# Side-chain swaps in a nanobody against ZapA

A loop tyrosine, the only aromatic residue in a largely helical site, marks where this nanobody is modelled to sit on the cell division protein ZapA from Flavobacteriia. All structures and binding outcomes here are predicted by computer, and none is measured.

Target sequence: MPKVSLKLEIAGRTYPISVLETEQERVLDASKTLNDAINSLKKQYAVNDLQDLMAMASLQLILKSNQNHQGELNQVERKLESLEKEISNL

Starting nanobody: EVQLVESGGGLVQPGRSLTLSCAASGFTFSSYFTGWYRQAPGKQRELVAAILLEFGFYADSVKGRFTISRDNAKNSIYLQMNSLRPEDTALYYCARIDSLIAGAVDVWGQGTQVTVSS

Predicted starting complex, target first:
């Protein structure tokens, strides 16, 4: 599969990377999401230390992602528990 | 029901210290950014400090002077305020933060007044 060279900008710093052409859009979207989060935190709060901004953004995005996965798993678990109770009462 | 109750505000002289407390009921702190906001007369409410797990984050104006901490056994967060200045005078609110990035607070406390004056 063909690869493309990108210069990915994150928080004002450029990272040269090589990605599969089919993954280019996803990688660019990921960097945009992170940059938007950092800029939003910077605008809303008087926090200018980049390491702090990166940590805040990363923790919030990861925490939200984990909640989404756990929510899906919890819904399946609750359904299985409900079915277990129905079977036990037969 | 989720509730946050602040305490520890008061009148202090510049250069002194004060500790604010926030007790939570109806939830535990472990899954949420929580923290302290403040509002001075005629100004917008602003973030002072936020905490998730062991990680504290601070507005530039208080960094190095204020420390946020959490005590899971007491289901409480604290704000240690050192080297207080007149510009720290404000109503201080405890908050549970749904999303820092979106600027979404879903639970506010009632506020506790801190006044720094000679």
């Amino acid at each position: 599969m063909p690869k493309v060279s990108l210069k990915l900008e994150i928080a004002g710093r450029t990272y040269p990377i090589s990605v599969l052409e089919t993954e280019q859009e996803r990688v660019l979207d990921a960097s945009k999401t992170l940059n938007d989060a950092i800029n939003s935190l910077k605008k809303q709060y008087a926090v200018n230390d980049l390491q702090d901004l990166m940590a805040m953004a990363s923790l919030q995005l990861i925490l939200k992602s984990n909640q989404n996965h756990q929510g899906e798993l919890n819904q399946v678990e609750r359904k299985l528990e409900s079915l277990e109770k129905e079977i036990s009462n037969l | 029901e989720v509730q946050l109750v602040e305490s520890g505000g008061g009148l202090v002289q510049p250069g002194r210290s004060l500790t604010l407390s926030c007790a939570a009921s109806g939830f535990t702190f472990s899954s949420y950014f929580t923290g302290w906001y403040r509002q001075a007369p005629g100004k917008q409410r602003e973030l002072v400090a936020a905490i998730l797990l062991e990680f504290g984050f601070y507005a530039d104006s208080v960094k190095g002077r204020f420390t946020i901490s959490r005590d899971n056994a007491k289901n409480s967060i604290y704000l240690q305020m050192n080297s207080l200045r007149p510009e720290d005078t404000a109503l201080y609110y405890c908050a549970r933060i749904d999303s820092l990035i979106a600027g979404a607070v879903d639970v506010w406390g009632q506020g506790t007044q801190v006044t720094v004056s000679s």

Numbering is sequential along each chain rather than by an antibody scheme. Every swap is in the nanobody, and each trial is compared with the best design so far.

## Trial 1: A59→V

Q: What does A59→V do in CDR2?

A: It is predicted to weaken binding. Alanine grazes ZapA's A46 and V47, while the valine variant cannot be placed reliably, leaving the cause unclear.

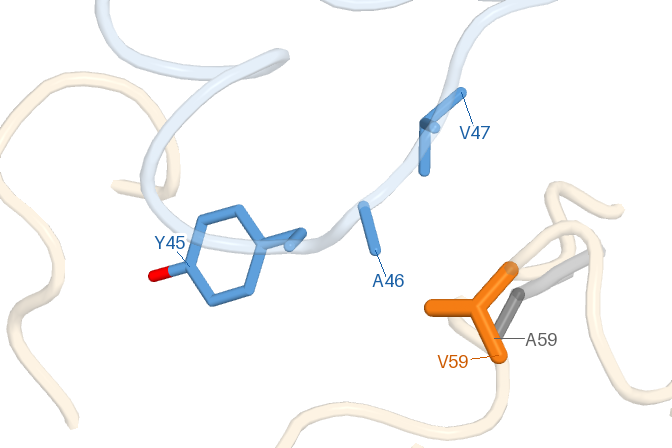
A59→V beside target Y45, A46 and V47, with the old side chain gray, the new one orange and target residues blue. Each close-up shows one of several predicted models, with close polar atoms joined by dashes; only those that persist from model to model count as bonds in the text.

## Trial 2: L100→V

Q: How does L100→V in CDR3 fare?

A: Predicted binding is weaker. Leucine rests against target Y45 and makes backbone hydrogen bonds to target Y45 and Q60. The variant finds no convincing position, perhaps because valine is too short to cover the tyrosine ring.

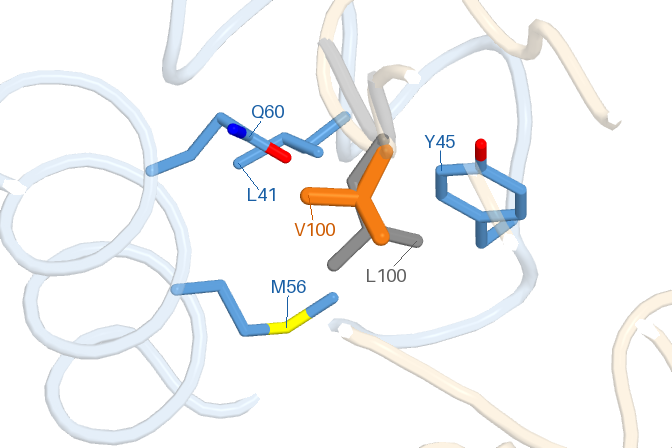
L100→V laid onto the earlier pose, with target L41, Y45, M56 and Q60.

## Trial 3: G103→L

Q: What happens when G103→L adds a side chain to CDR3?

A: The swap is predicted to weaken binding. Glycine's backbone hydrogen-bonds to ZapA's Q44, and with leucine the complex becomes uncertain. The bulk may obstruct that close approach.

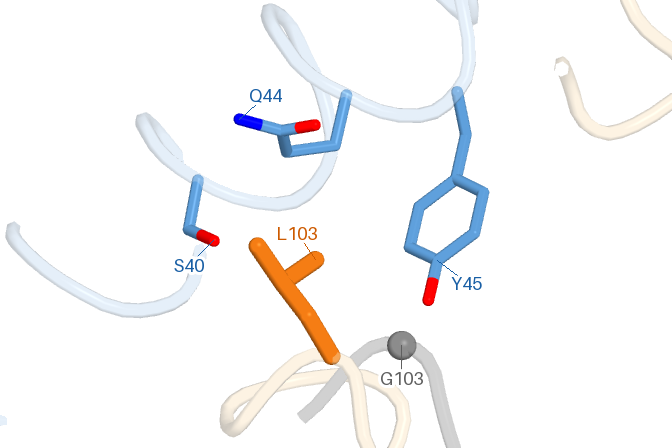
G103→L near target S40, Q44 and Y45.

## Trial 4: I101→H

Q: What follows from I101→H in CDR3?

A: Predicted binding weakens. Isoleucine nestles among target A37, L41, Q60 and L61, with backbone hydrogen bonds to target S40 and Q44. Histidine yields no dependable arrangement, probably because its polar ring suits this mostly greasy patch poorly.

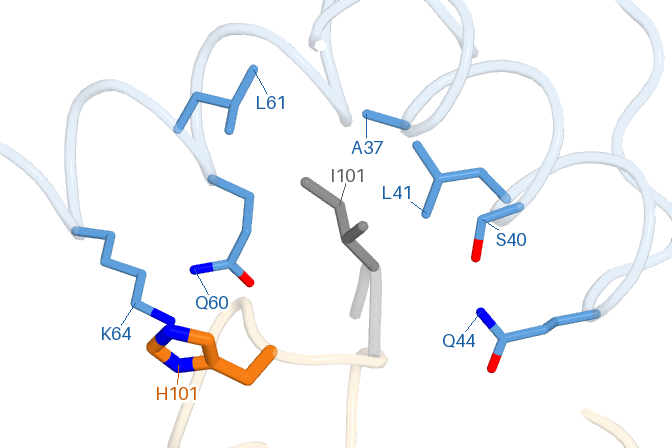
I101→H laid onto the earlier pose, among target residues including A37, L41, Q60 and L61.

## Trial 5: F33→V

Q: How does F33→V in CDR1 affect the design?

A: It is predicted to strengthen binding, and is carried forward. Phenylalanine presses on ZapA's L59 and Q60, whereas valine only brushes its Q60 and L63. Meanwhile, nanobody L52 trades target L63 for M56 and Q60, and nanobody L53 takes up target L63. Removing the ring may let these CDR2 leucines settle against the helix.

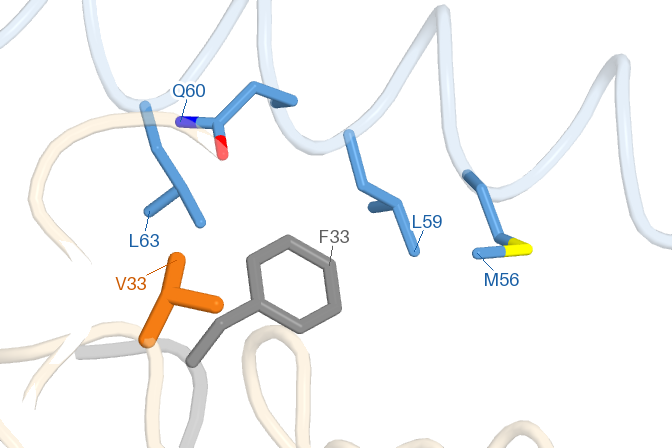
F33→V facing target M56, L59, Q60 and L63.

## Trial 6: S99→D

Q: What does a negative charge in CDR3, from S99→D, do?

A: Predicted binding is stronger, so D99 joins V33 in the best design so far. Serine lightly touches target Q60; aspartate also skims target K64, whose positive charge may attract it. Nanobody L100 gains packing against target L41 and Q60, although L100 and G103 lose backbone hydrogen bonds to target Q44.

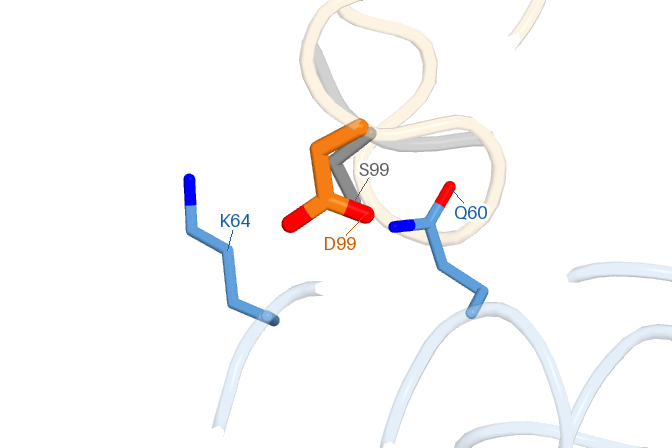
S99→D with target Q60 and K64.

## Trial 7: G103→V

Q: How does G103→V in CDR3 compare?

A: Valine is predicted to weaken binding. Glycine now only grazes ZapA's Q44 and Y45. Valine packs against that glutamine, but nanobody I101 loses its backbone hydrogen bond to it, and nanobody L53 loses packing on target L59. The new contact seems to cost better ones.

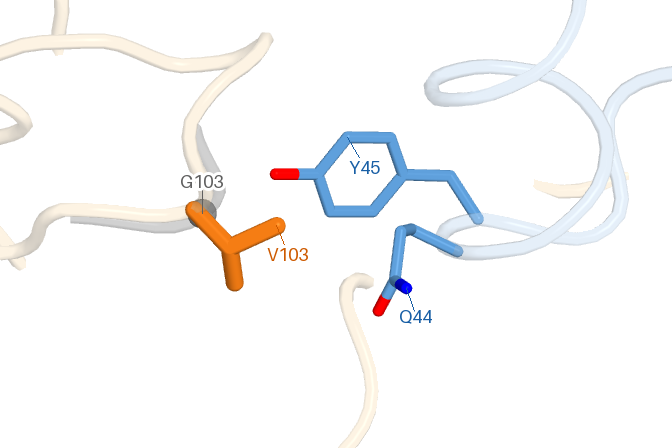
G103→V beside target Q44 and Y45.

## Trial 8: Y32→S

Q: What comes of Y32→S in CDR1?

A: Predicted binding is about the same, and Y32 stays. Neither residue keeps a consistent contact with ZapA, which probably explains the indifference.

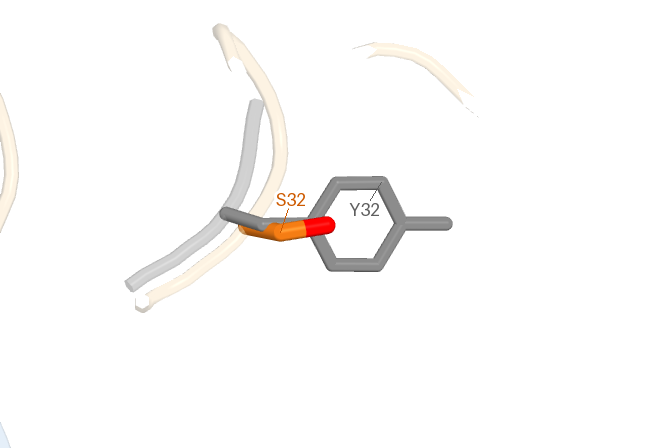
Y32→S, with no target residue close enough to draw.

## Trial 9: G103→T

Q: What does G103→T do in CDR3?

A: Predicted binding is far weaker. Glycine lies lightly against target Q44 and Y45, while the threonine variant has no trustworthy placement. Its branched side chain may crowd the target or restrict a bend that glycine allows.

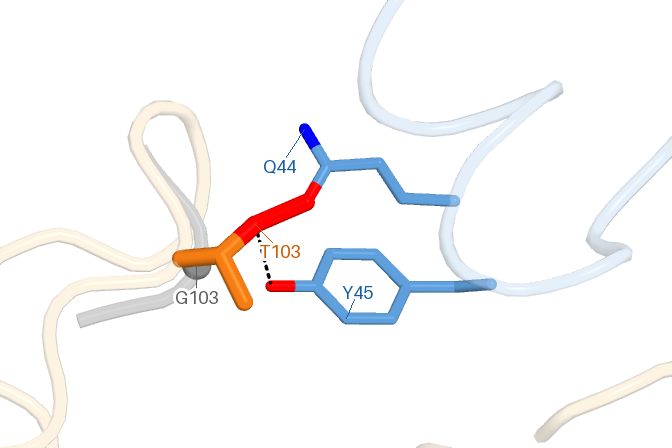
G103→T near target Q44 and Y45.

## Trial 10: A59→V

Q: How does A59→V in CDR2 fare alongside V33 and D99?

A: Here it is predicted to strengthen binding, and V59 is kept. Alanine brushes ZapA's Y45, A46 and V47, and valine only the latter two, while nanobody G103 regains its backbone hydrogen bond to target Q44. The local contacts do not explain the gain, but the contrast with trial 1 shows that a swap's effect can depend on the rest of the design.

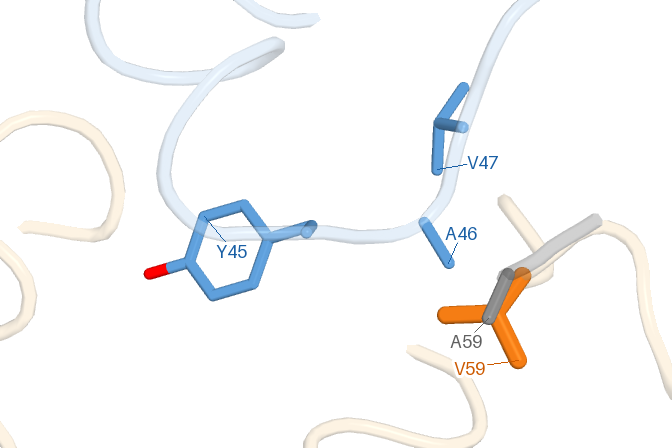
A59→V next to target Y45, A46 and V47.

## Trial 11: F57→S

Q: What is the effect of F57→S in CDR2?

A: It is predicted to weaken binding greatly. Phenylalanine spreads across target D52, A55, M56 and L59, and with serine no reliable complex emerges. A small polar group presumably cannot replace that broad cover of the helix.

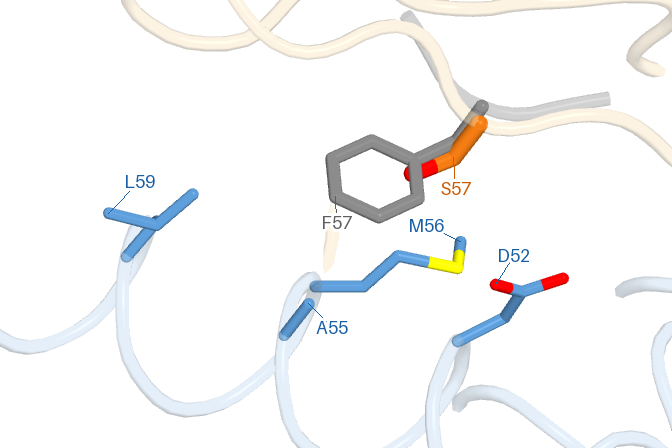
F57→S facing target D52, A55, M56 and L59.

## Trial 12: F57→I

Q: And F57→I, a hydrophobic swap at the same position?

A: Predicted binding is again far weaker. Isoleucine keeps ZapA's D52 and M56 but loses its A55 and L59. New packing by nanobody L52 on target L63, and by nanobody F55 on target D52 and A55, does not compensate. The ring's size and flat shape appear to matter beyond hydrophobicity.

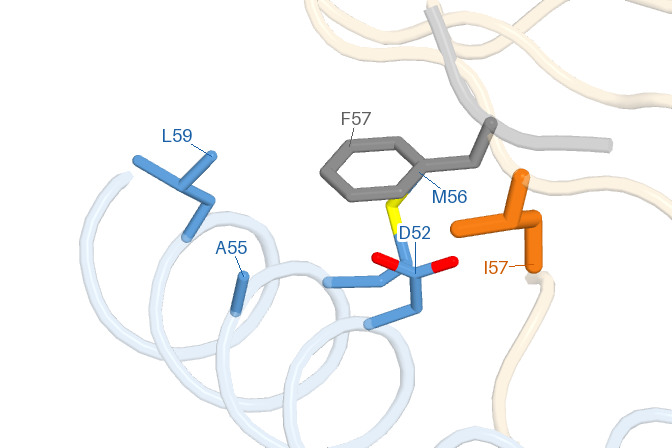
F57→I with target D52, A55, M56 and L59.

## Trial 13: D98→G

Q: What happens with D98→G in CDR3?

A: Predicted binding weakens. Aspartate forms a salt bridge with target K64, whereas glycine merely skims target Q60. Either the lost charge pair or a floppier loop could contribute.

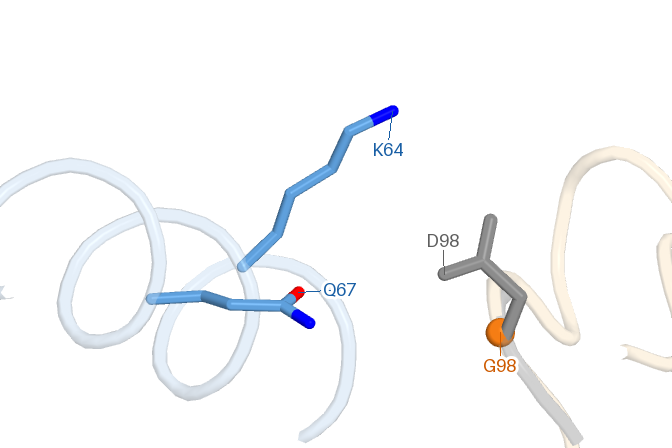
D98→G near target K64 and Q67.

## Trial 14: F55→L

Q: How does F55→L in CDR2 fare?

A: Predicted binding hardly changes, and F55 remains. Packing against ZapA's L59 fades to a light touch with leucine, suggesting that this ring contributes little beyond what leucine can.

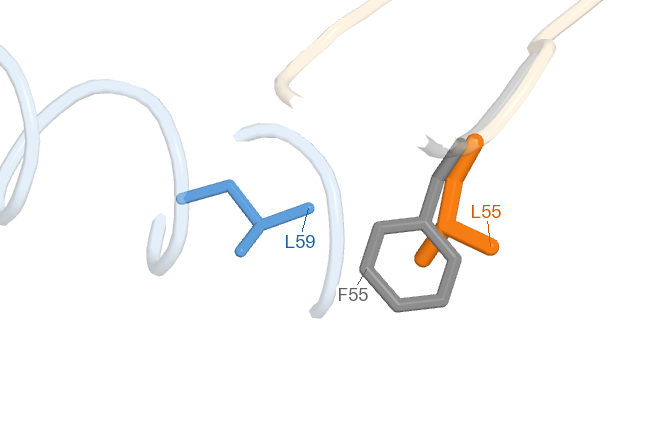
F55→L beside target L59.

## Trial 15: D98→I

Q: What does D98→I do in CDR3?

A: It leaves predicted binding roughly unchanged, so D98 stays. The salt bridge to target K64 gives way to glancing contact with target Q60 and K64. The bridge therefore looks dispensable, and glycine's penalty may come from flexibility or from having no side chain.

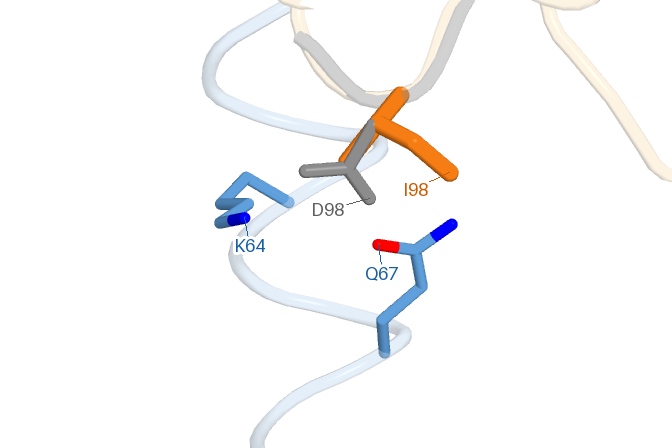
D98→I near target K64 and Q67.

## Trial 16: G103→L

Q: How does G103→L in CDR3 fare alongside V33, V59 and D99?

A: It is predicted to weaken binding sharply. Glycine makes its backbone hydrogen bond to target Q44, while the leucine variant again cannot be positioned with confidence. Crowding or backbone strain is a plausible cause.

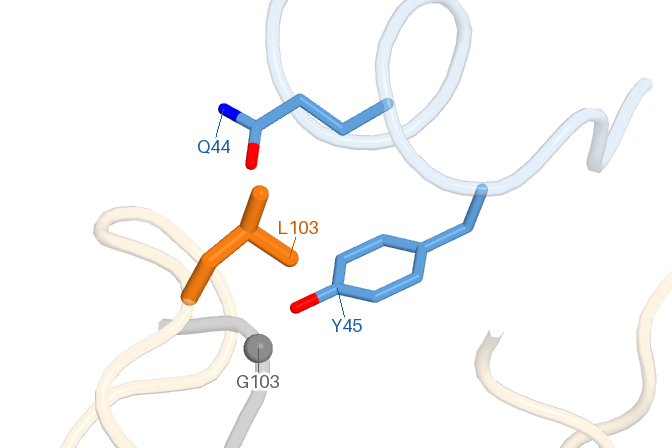
G103→L beside target Q44 and Y45.

## The design with F33→V/A59→V/S99→D

The best design overall carries F33→V/A59→V/S99→D. Its predicted binding is far stronger than the starting nanobody's, and its interface is modelled with moderate confidence.

Final sequence: EVQLVESGGGLVQPGRSLTLSCAASGFTFSSYVTGWYRQAPGKQRELVAAILLEFGFYVDSVKGRFTISRDNAKNSIYLQMNSLRPEDTALYYCARIDDLIAGAVDVWGQGTQVTVSS

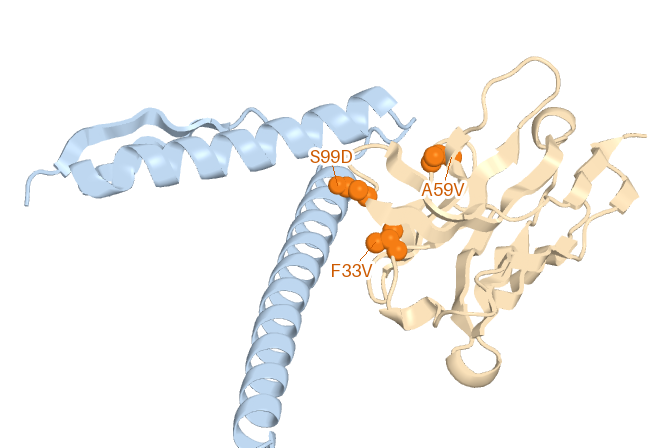
The whole final complex, with ZapA pale blue, the nanobody pale orange and the side chains that differ from the start as orange spheres.

## What ZapA wants from a binder

In CDR3, the predictions favor leucine at 100 against target L41 and Y45, isoleucine at 101 in the patch around target A37, L41 and L61, and glycine at 103 beside target Q44. In CDR2, they favor an aromatic ring at 57 across target D52, A55, M56 and L59. Nanobody D60 hydrogen-bonds to target A46 and N48, and nanobody K63 pairs with target D49 and D52, though neither is tested by a swap.

Around this core, the predictions prefer valine to phenylalanine at nanobody position 33, aspartate to serine at 99 and, with those in place, valine to alanine at 59. Positions 32 and 55 tolerate the swaps tried, and 98 accepts isoleucine. The changes to avoid are valine at 100, histidine at 101, glycine at 98 and, above all, losing the ring at 57 or adding bulk at 103.